Scientist: This site on the archease-like protein mixes exposed aromatic rings with many acidic side chains, so a binder has to cover greasy surface while accommodating the charges beside it.

The target sequence is: MEVEFSRENFLLPEMKYEYLDHTADVQIHGWGSSLKEAFEQCGVAMFGYMTELDYVSVEQCFEIEAHGDDLESLLFHFLDELLFLFSAEPYLVCKKLEITKFDVENFEISCHCYGEPFELGKHPQGTEVKAITYSAMQIIQDVEASNYEVFVIIDI

The starting minibinder, 88 residues long, is: QHPFGGAEDLLLHAFEKFEEAYRRVREELASGGGRVSREDRRSYADFADRARRYARILLKRPEYADNAELYRAILERIDEAERIVAAQ

This is the structural model for those sequences.
């Protein structure tokens, strides 16, 4: 669902993710000072594997919703919603993700996804992400240190 | 213009992963006295859900109508596989 936003003085967060080698797949490691931020970073990292985000402009914003029955399934379905947003109309490449609802009691997410439709000739084609997996999935919550990390293996 | 295989490719991949997980679940039920690993249970359930979701969305979009029989066949195959597992 497309939503309105202001492009004036639009701010991007700093990069808090990396890619780790894992046989024929890739492992995304995302982190932040909140669980919300770690999830957002993980989602942006997924798009950063499929293209070069420096070539992506923020032209549109779409809202997605995800739900699970625990934190791991919530993360899985959140990333799957993002992957679908890229894989069918509107074909959005997300440069920034802003979770607007993060309900850890009911395992529900609402997220504003900022970017533009993927366009051959503008956006470099990276590696296709074919699935999110539960393999070696980790969600680390160090509340005292305000350090939250996620590890997700994606099929490529 | 889409950069990769798109939602249909995701459907086919999810279905492949479901069938792989289904085979492992069947083997574990048959040989392990009913013990199925947590990872295989989750993969089996979630790839079924993913494939169903993609198939149902694609069936509603006119641009994918040429492959409607394939998508319905995938849905029926998942239902059949789940009935077989439930009977074990």
């Amino acid at each position: 669902m497309e939503v309105e936003f202001s492009r004036e003085n639009f701010l991007l967060p700093e990069m808090k993710y990396e890619y780790l080698d894992h046989t024929a797949d890739v492992q995304i490691h995302g982190w932040g000072s909140s669980l919300k931020e770690a999830f957002e970073q993980c989602g942006v990292a997924m798009f950063g594997y499929m293209t070069e985000l420096d070539y992506v402009s923020v032209e549109q914003c779409f809202e997605i919703e995800a739900h699970g029955d625990d934190l791991e399934s919530l993360l899985f379905h959140f990333l799957d919603e993002l992957l679908f947003l890229f894989s069918a109309e509107p074909y959005l490449v997300c440069k920034k993700l802003e979770i607007t609802k993060f309900d850890v009691e009911n395992f529900e997410i609402s997220c504003h996804c900022y970017g533009e439709p993927f366009e051959l000739g503008k956006h470099p084609q990276g590696t296709e992400v074919k699935a999110i997996t539960y393999s070696a999935m980790q969600i680390i919550q160090d509340v005292e240190a305000s350090n939250y990390e996620v590890f997700v293996i994606i099929d490529i | 213009q889409h950069p990769f295989g798109g939602a249909e490719d995701l459907l086919l991949h999810a279905f492949e992963k479901f069938e792989e997980a289904y085979r492992r679940v069947r083997e574990e039920l048959a040989s392990g006295g009913g013990r199925v690993s947590r990872e295989d249970r989750r993969s089996y359930a979630d790839f079924a859900d993913r494939a169903r979701r993609y198939a149902r969305i694609l069936l509603k979009r006119p641009e994918y109508a040429d492959n409607a029989e394939l998508y319905r066949a995938i849905l029926e195959r998942i239902d059949e596989a789940e009935r077989i597992v439930a009977a074990q």

Colleague: The binder meets that surface with its N-terminal loop and two helices. Every structure and binding effect we discuss is a computational prediction, not a measurement. Each mutant is compared with the working design, meaning the best one so far.

Scientist: Take Y54F, in the binder's second helix, where the tyrosine rests against target F84. Does that swap help or hurt predicted binding?

Colleague: It helps greatly, and F54 enters the working design. The ring keeps target F84 and adds S87. Elsewhere, binder E39 meets target Y134, while binder A7, L10 and R50 give up contacts. The swap removes only a hydroxyl, which may be costly to bury here.

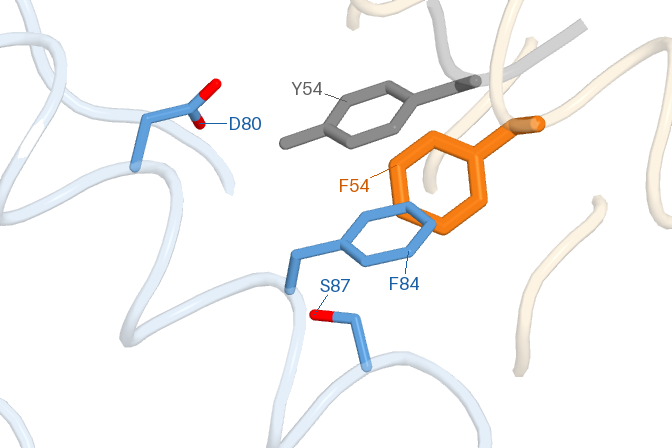
Y54F, with the old side chain in gray, the new in orange, and target D80, F84 and S87 in blue. These views use one predicted model apiece and draw its polar contacts as dashes; the text goes by what most predictions agree on, which may be fewer bonds.

Scientist: In the first helix, binder D9 forms a salt bridge with target K130 but lies near the like-charged E128. Is D9E a gain or a loss?

Colleague: Seemingly neither; the prediction is a wash, so D9 stays. Glutamate has the same attraction and the same repulsion, which probably explains it. Binder P3 also stops resting against target Q125.

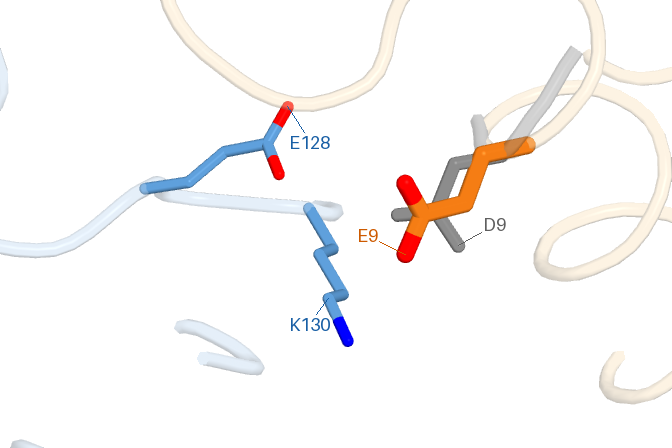
D9E beside target E128 and K130.

Scientist: Binder P3, in the loop, nestles against target F118, L120 and Q125. Does P3R do anything at all?

Colleague: Not really, it's predicted to be neutral, and proline stays. Arginine retains target L120 and a backbone hydrogen bond to Q125. Binder F4 and L10 shed some contacts, but G5 gains a backbone bond to target E128, so the changes may cancel.

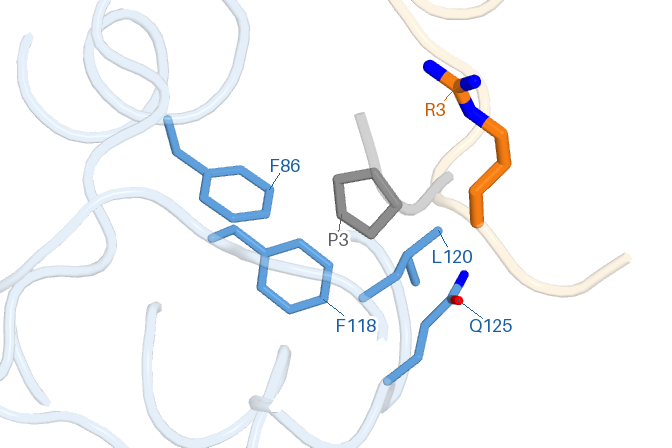
P3R with target F86, F118, L120 and Q125.

Scientist: Binder K17, on the first helix, pairs with target D155. If I introduce K17R, does predicted binding go down?

Colleague: No, it holds steady, and we keep lysine. Arginine makes the same salt bridge, suggesting that either positive side chain serves.

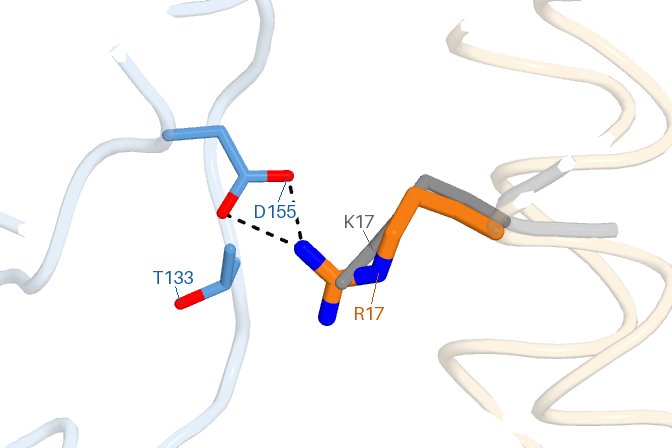
K17R near target T133 and D155.

Scientist: Binder H2 lies against target F86 and Y91 and hydrogen-bonds to the F86 backbone. Suppose someone swaps in H2E. Is that an upgrade?

Colleague: Yes, a predicted upgrade, and it joins the working design. Glutamate keeps only target Y91. Binder P3 trades its packing against target Q125 for Y91, and binder L10 leaves target S87. The loop may settle differently, but these contacts don't clearly explain the gain.

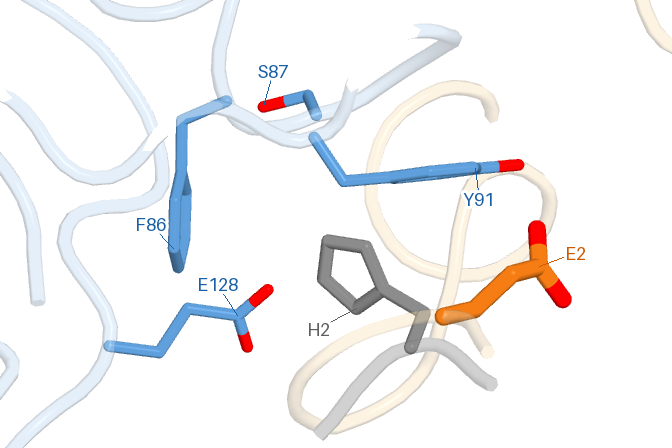
H2E with target F86, S87, Y91 and E128.

Scientist: On the second helix, binder D46 touches target F76 and H77, with a hydrogen bond to the histidine. Does D46F help or hurt?

Colleague: It hurts predicted binding. Phenylalanine still meets target F76, but loses H77 and sits against D80. Giving up a hydrogen bond and putting a greasy ring beside a carboxylate is probably a poor exchange.

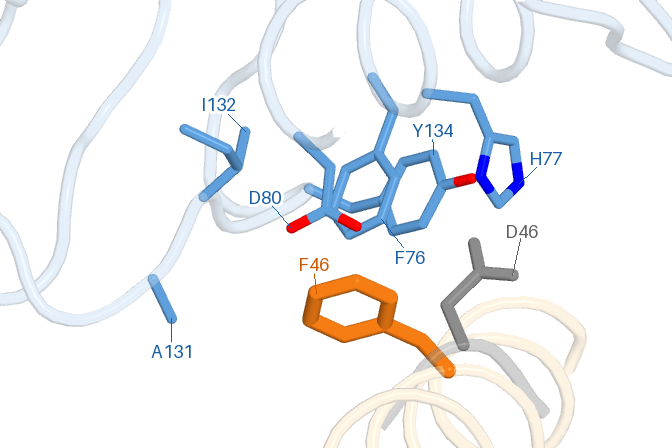
D46F among target F76, H77, D80 and Y134.

Scientist: The next mutant combines E2M and F4H in the loop. Binder E2 touches target Y91, while F4 lies among target M50, F86 and the stretch from Q125 to E128. Is this a gain or a loss, in your view?

Colleague: Seemingly a large loss in predicted binding. Methionine touches target S87 and Y91, but histidine keeps only E128, and binder P3 leaves target Y91. I suspect the loop loses its anchor, though this pair alone can't apportion the blame.

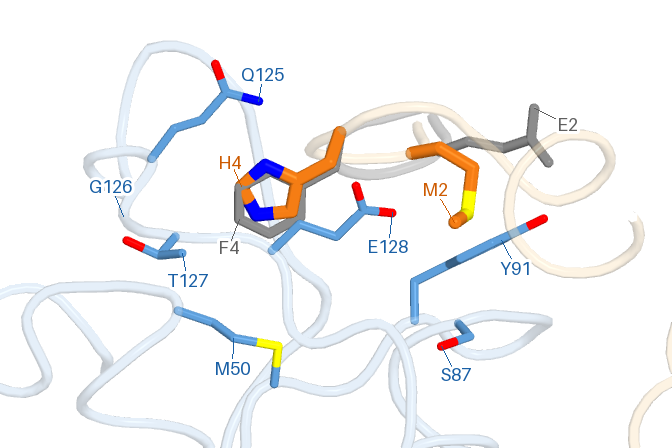
F4H and E2M with target M50, S87, Y91 and Q125 through E128.

Scientist: Binder D9 still sits near the negative charge of target E128. Does D9G do anything to modelled binding?

Colleague: Not really, it's neutral and isn't kept. Glycine has no lasting contact with the target, and binder Q1 loses target L120. Any relief from repulsion may be offset by glycine's tendency to loosen a helix.

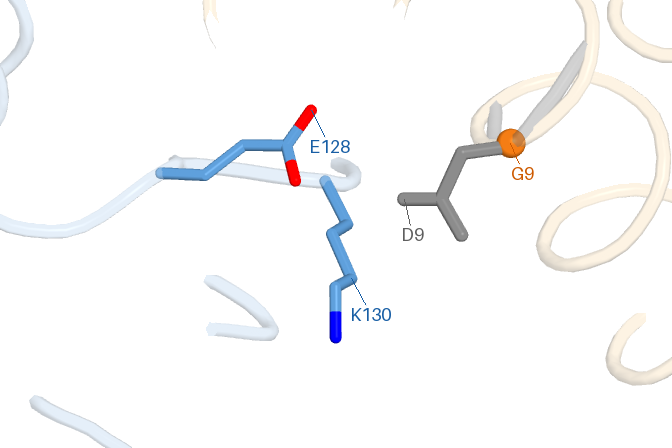
D9G near target E128 and K130.

Scientist: Next door, binder L10 leans on target K130. If I introduce L10V, does predicted binding go down?

Colleague: No, it holds steady, though leucine stays. The shorter valine only grazes target S87 and E128, so leucine's contact with the lysine seems dispensable.

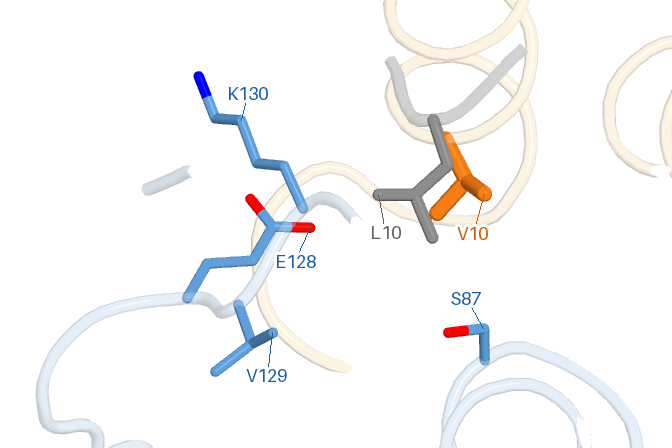
L10V with target S87, E128, V129 and K130.

Scientist: Binder G5, in the loop, just brushes target E128. Would G5Y be an upgrade?

Colleague: No, a predicted downgrade. Tyrosine lies against target E128 and K130 and makes a backbone hydrogen bond to E128. Its neighbours find new contacts too, but binder P3 loses target F118 and binder F4 loses target F86. The added bulk, or the loss of glycine's flexibility, may pull the loop from a better position.

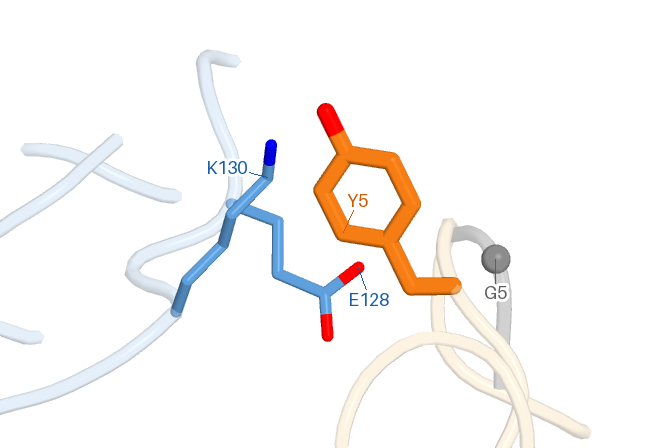
G5Y beside target E128 and K130.

Scientist: Binder F4 fills the pocket lined by target M50, F86 and Q125 through E128, with a backbone hydrogen bond to Q125. Does F4P help or hurt?

Colleague: It hurts badly in the prediction. Proline touches only target F118 and Q125, and the hydrogen bond is gone. It lacks a backbone NH and restricts the chain, and its small ring probably can't fill that space.

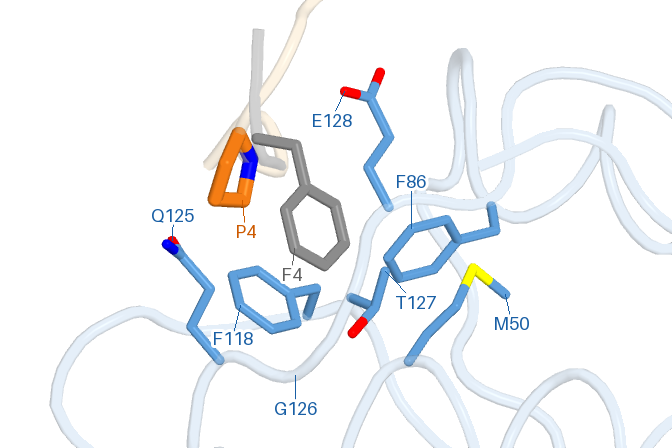
F4P with target M50, F86, F118 and Q125 through E128.

Scientist: Now take F4H alone, replacing the same phenylalanine in that pocket. A gain or a loss?

Colleague: Seemingly a loss, as modelled. Histidine keeps target F86, E128 and the backbone bond to Q125, but loses the other packing, including M50. A smaller, more polar ring apparently suits the pocket less well. The drop is milder than with E2M alongside, suggesting that the methionine adds to the damage in that pair.

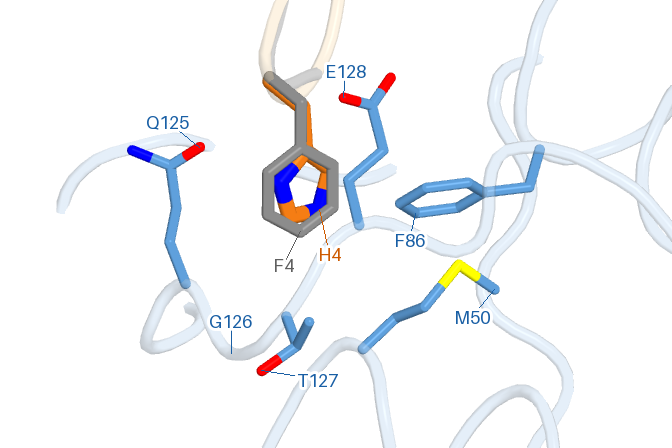
F4H with target M50, F86 and Q125 through E128.

Scientist: Consider D9E with R42L. Binder D9 is near target E128. On the second helix, R42 forms salt bridges with target D70 and E72 and rests on Y134. Does the pair do anything to binding?

Colleague: Yes, it's predicted to strengthen it, and both swaps enter the working design. E9 remains near target E128. L42 keeps target Y134 without the salt bridges, while binder R38 gains one with target E72. Since D9E alone is neutral in an earlier design, R42L is the likelier contributor, though it isn't tested alone. Leucine may cover the tyrosine well while leaving the acids to R38.

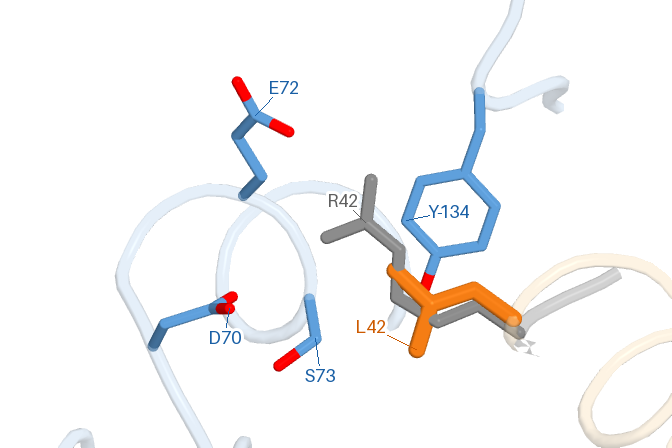
R42L with target D70, E72, S73 and Y134.

Scientist: Back to binder L10, against target K130. If I introduce L10Y, does predicted binding go down?

Colleague: Yes, it drops. Tyrosine keeps target K130, adds S87 and hydrogen-bonds to E128, so the contacts don't explain the loss. Given that valine is tolerated, the ring may simply be too bulky.

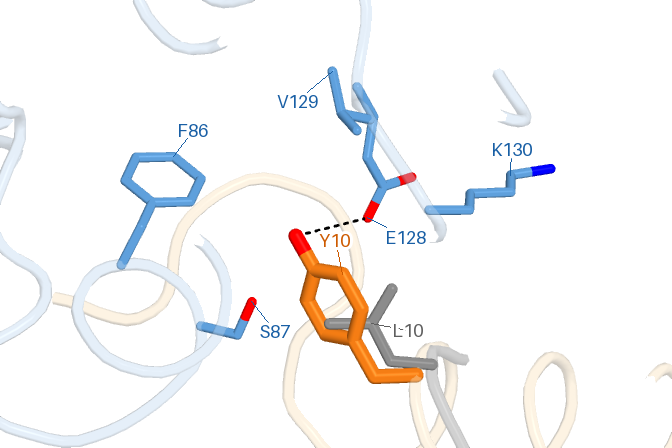
L10Y among target F86, S87, E128 and K130.

Scientist: Suppose someone swaps in L10D and D46I together. Binder L10 touches target K130, and binder D46 now meets target F76 and hydrogen-bonds to H77 and Y134. Is that an upgrade?

Colleague: No, a large predicted downgrade. D10 puts negative charge near target E128. I46 touches target F76 and Y134 but makes neither hydrogen bond. Binder H13 also loses target D155, and binder R50 its bond to the target K130 backbone. Repulsion and lost polar contacts could both contribute, and their shares can't be separated.

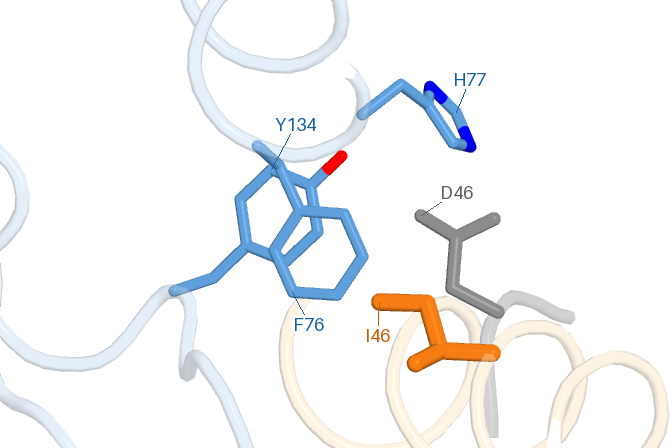
D46I with target F76, H77 and Y134.

Scientist: Binder H13, on the first helix, lies against target K130 and D155 and hydrogen-bonds to that aspartate. Does H13F help or hurt?

Colleague: It hurts computed binding. Phenylalanine keeps both neighbours and adds target A131, but can't make the hydrogen bond. It probably covers the carboxylate without offering a polar partner in return.

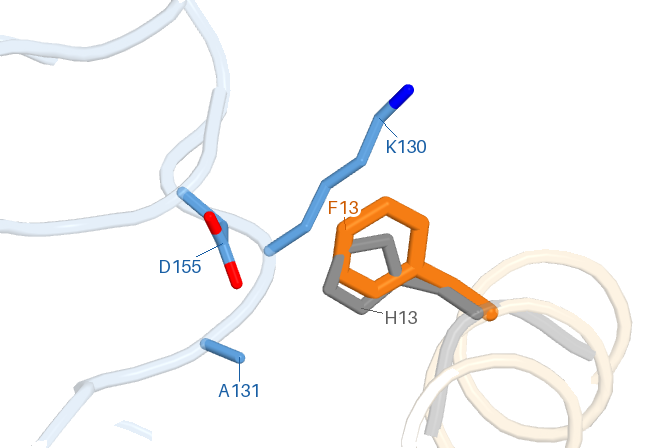
H13F beside target K130, A131 and D155.

Scientist: At the tip of the loop, binder Q1 makes only glancing contact with target Y91. Is Q1Y a gain or a loss?

Colleague: Seemingly neither; it's a predicted wash, and glutamine stays. Tyrosine reaches target F118 and L120, but pinning down a mobile chain end may cost as much as that packing returns.

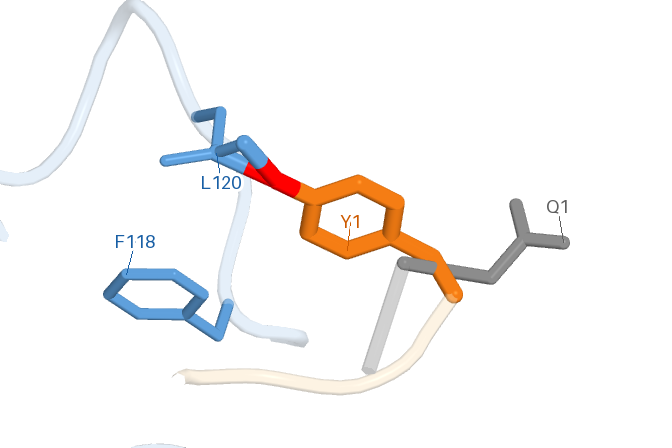
Q1Y with target F118 and L120.

Scientist: Which design comes out best overall?

Colleague: The one carrying H2E, D9E, R42L and Y54F. It is predicted to bind far better than the start, and its interface is modelled with confidence.

Its sequence is: QEPFGGAEELLLHAFEKFEEAYRRVREELASGGGRVSREDRLSYADFADRARRFARILLKRPEYADNAELYRAILERIDEAERIVAAQ

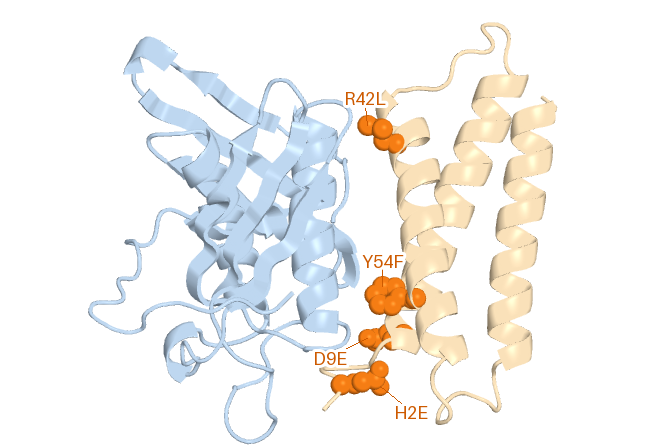
The whole final complex, with the target in pale blue, the binder in pale orange and the side chains that differ from the start as orange spheres.

Scientist: So what does this target want from a binder?

Colleague: The predictions favor nonpolar side chains on its greasy patches: binder F4 in the pocket by target M50 and F86, binder F54 and I57 on target F84, and probably binder L42 on target Y134. In the loop, they prefer glutamate to histidine at binder position 2, and glycine to tyrosine at position 5.

Between those patches they favor hydrogen-bonding partners, with binder H13 facing target D155 and binder D46 facing target H77 and Y134. Positive side chains meet the acids: binder K17 with target D155, R38 with target D70 and E72, R50 with target D80, and R53 with target E81. Those arginines are never swapped, so their value is inferred from contacts alone.

Binder positions 1, 3 and 9 tolerate the swaps tried, and position 10 suits a modest aliphatic side chain. The predictions argue against shrinking F4, restoring the hydroxyl at 54, putting tyrosine at 5 or 10, or replacing the polar residues at 13 and 46 with greasy ones, even when the replacement touches more of the target.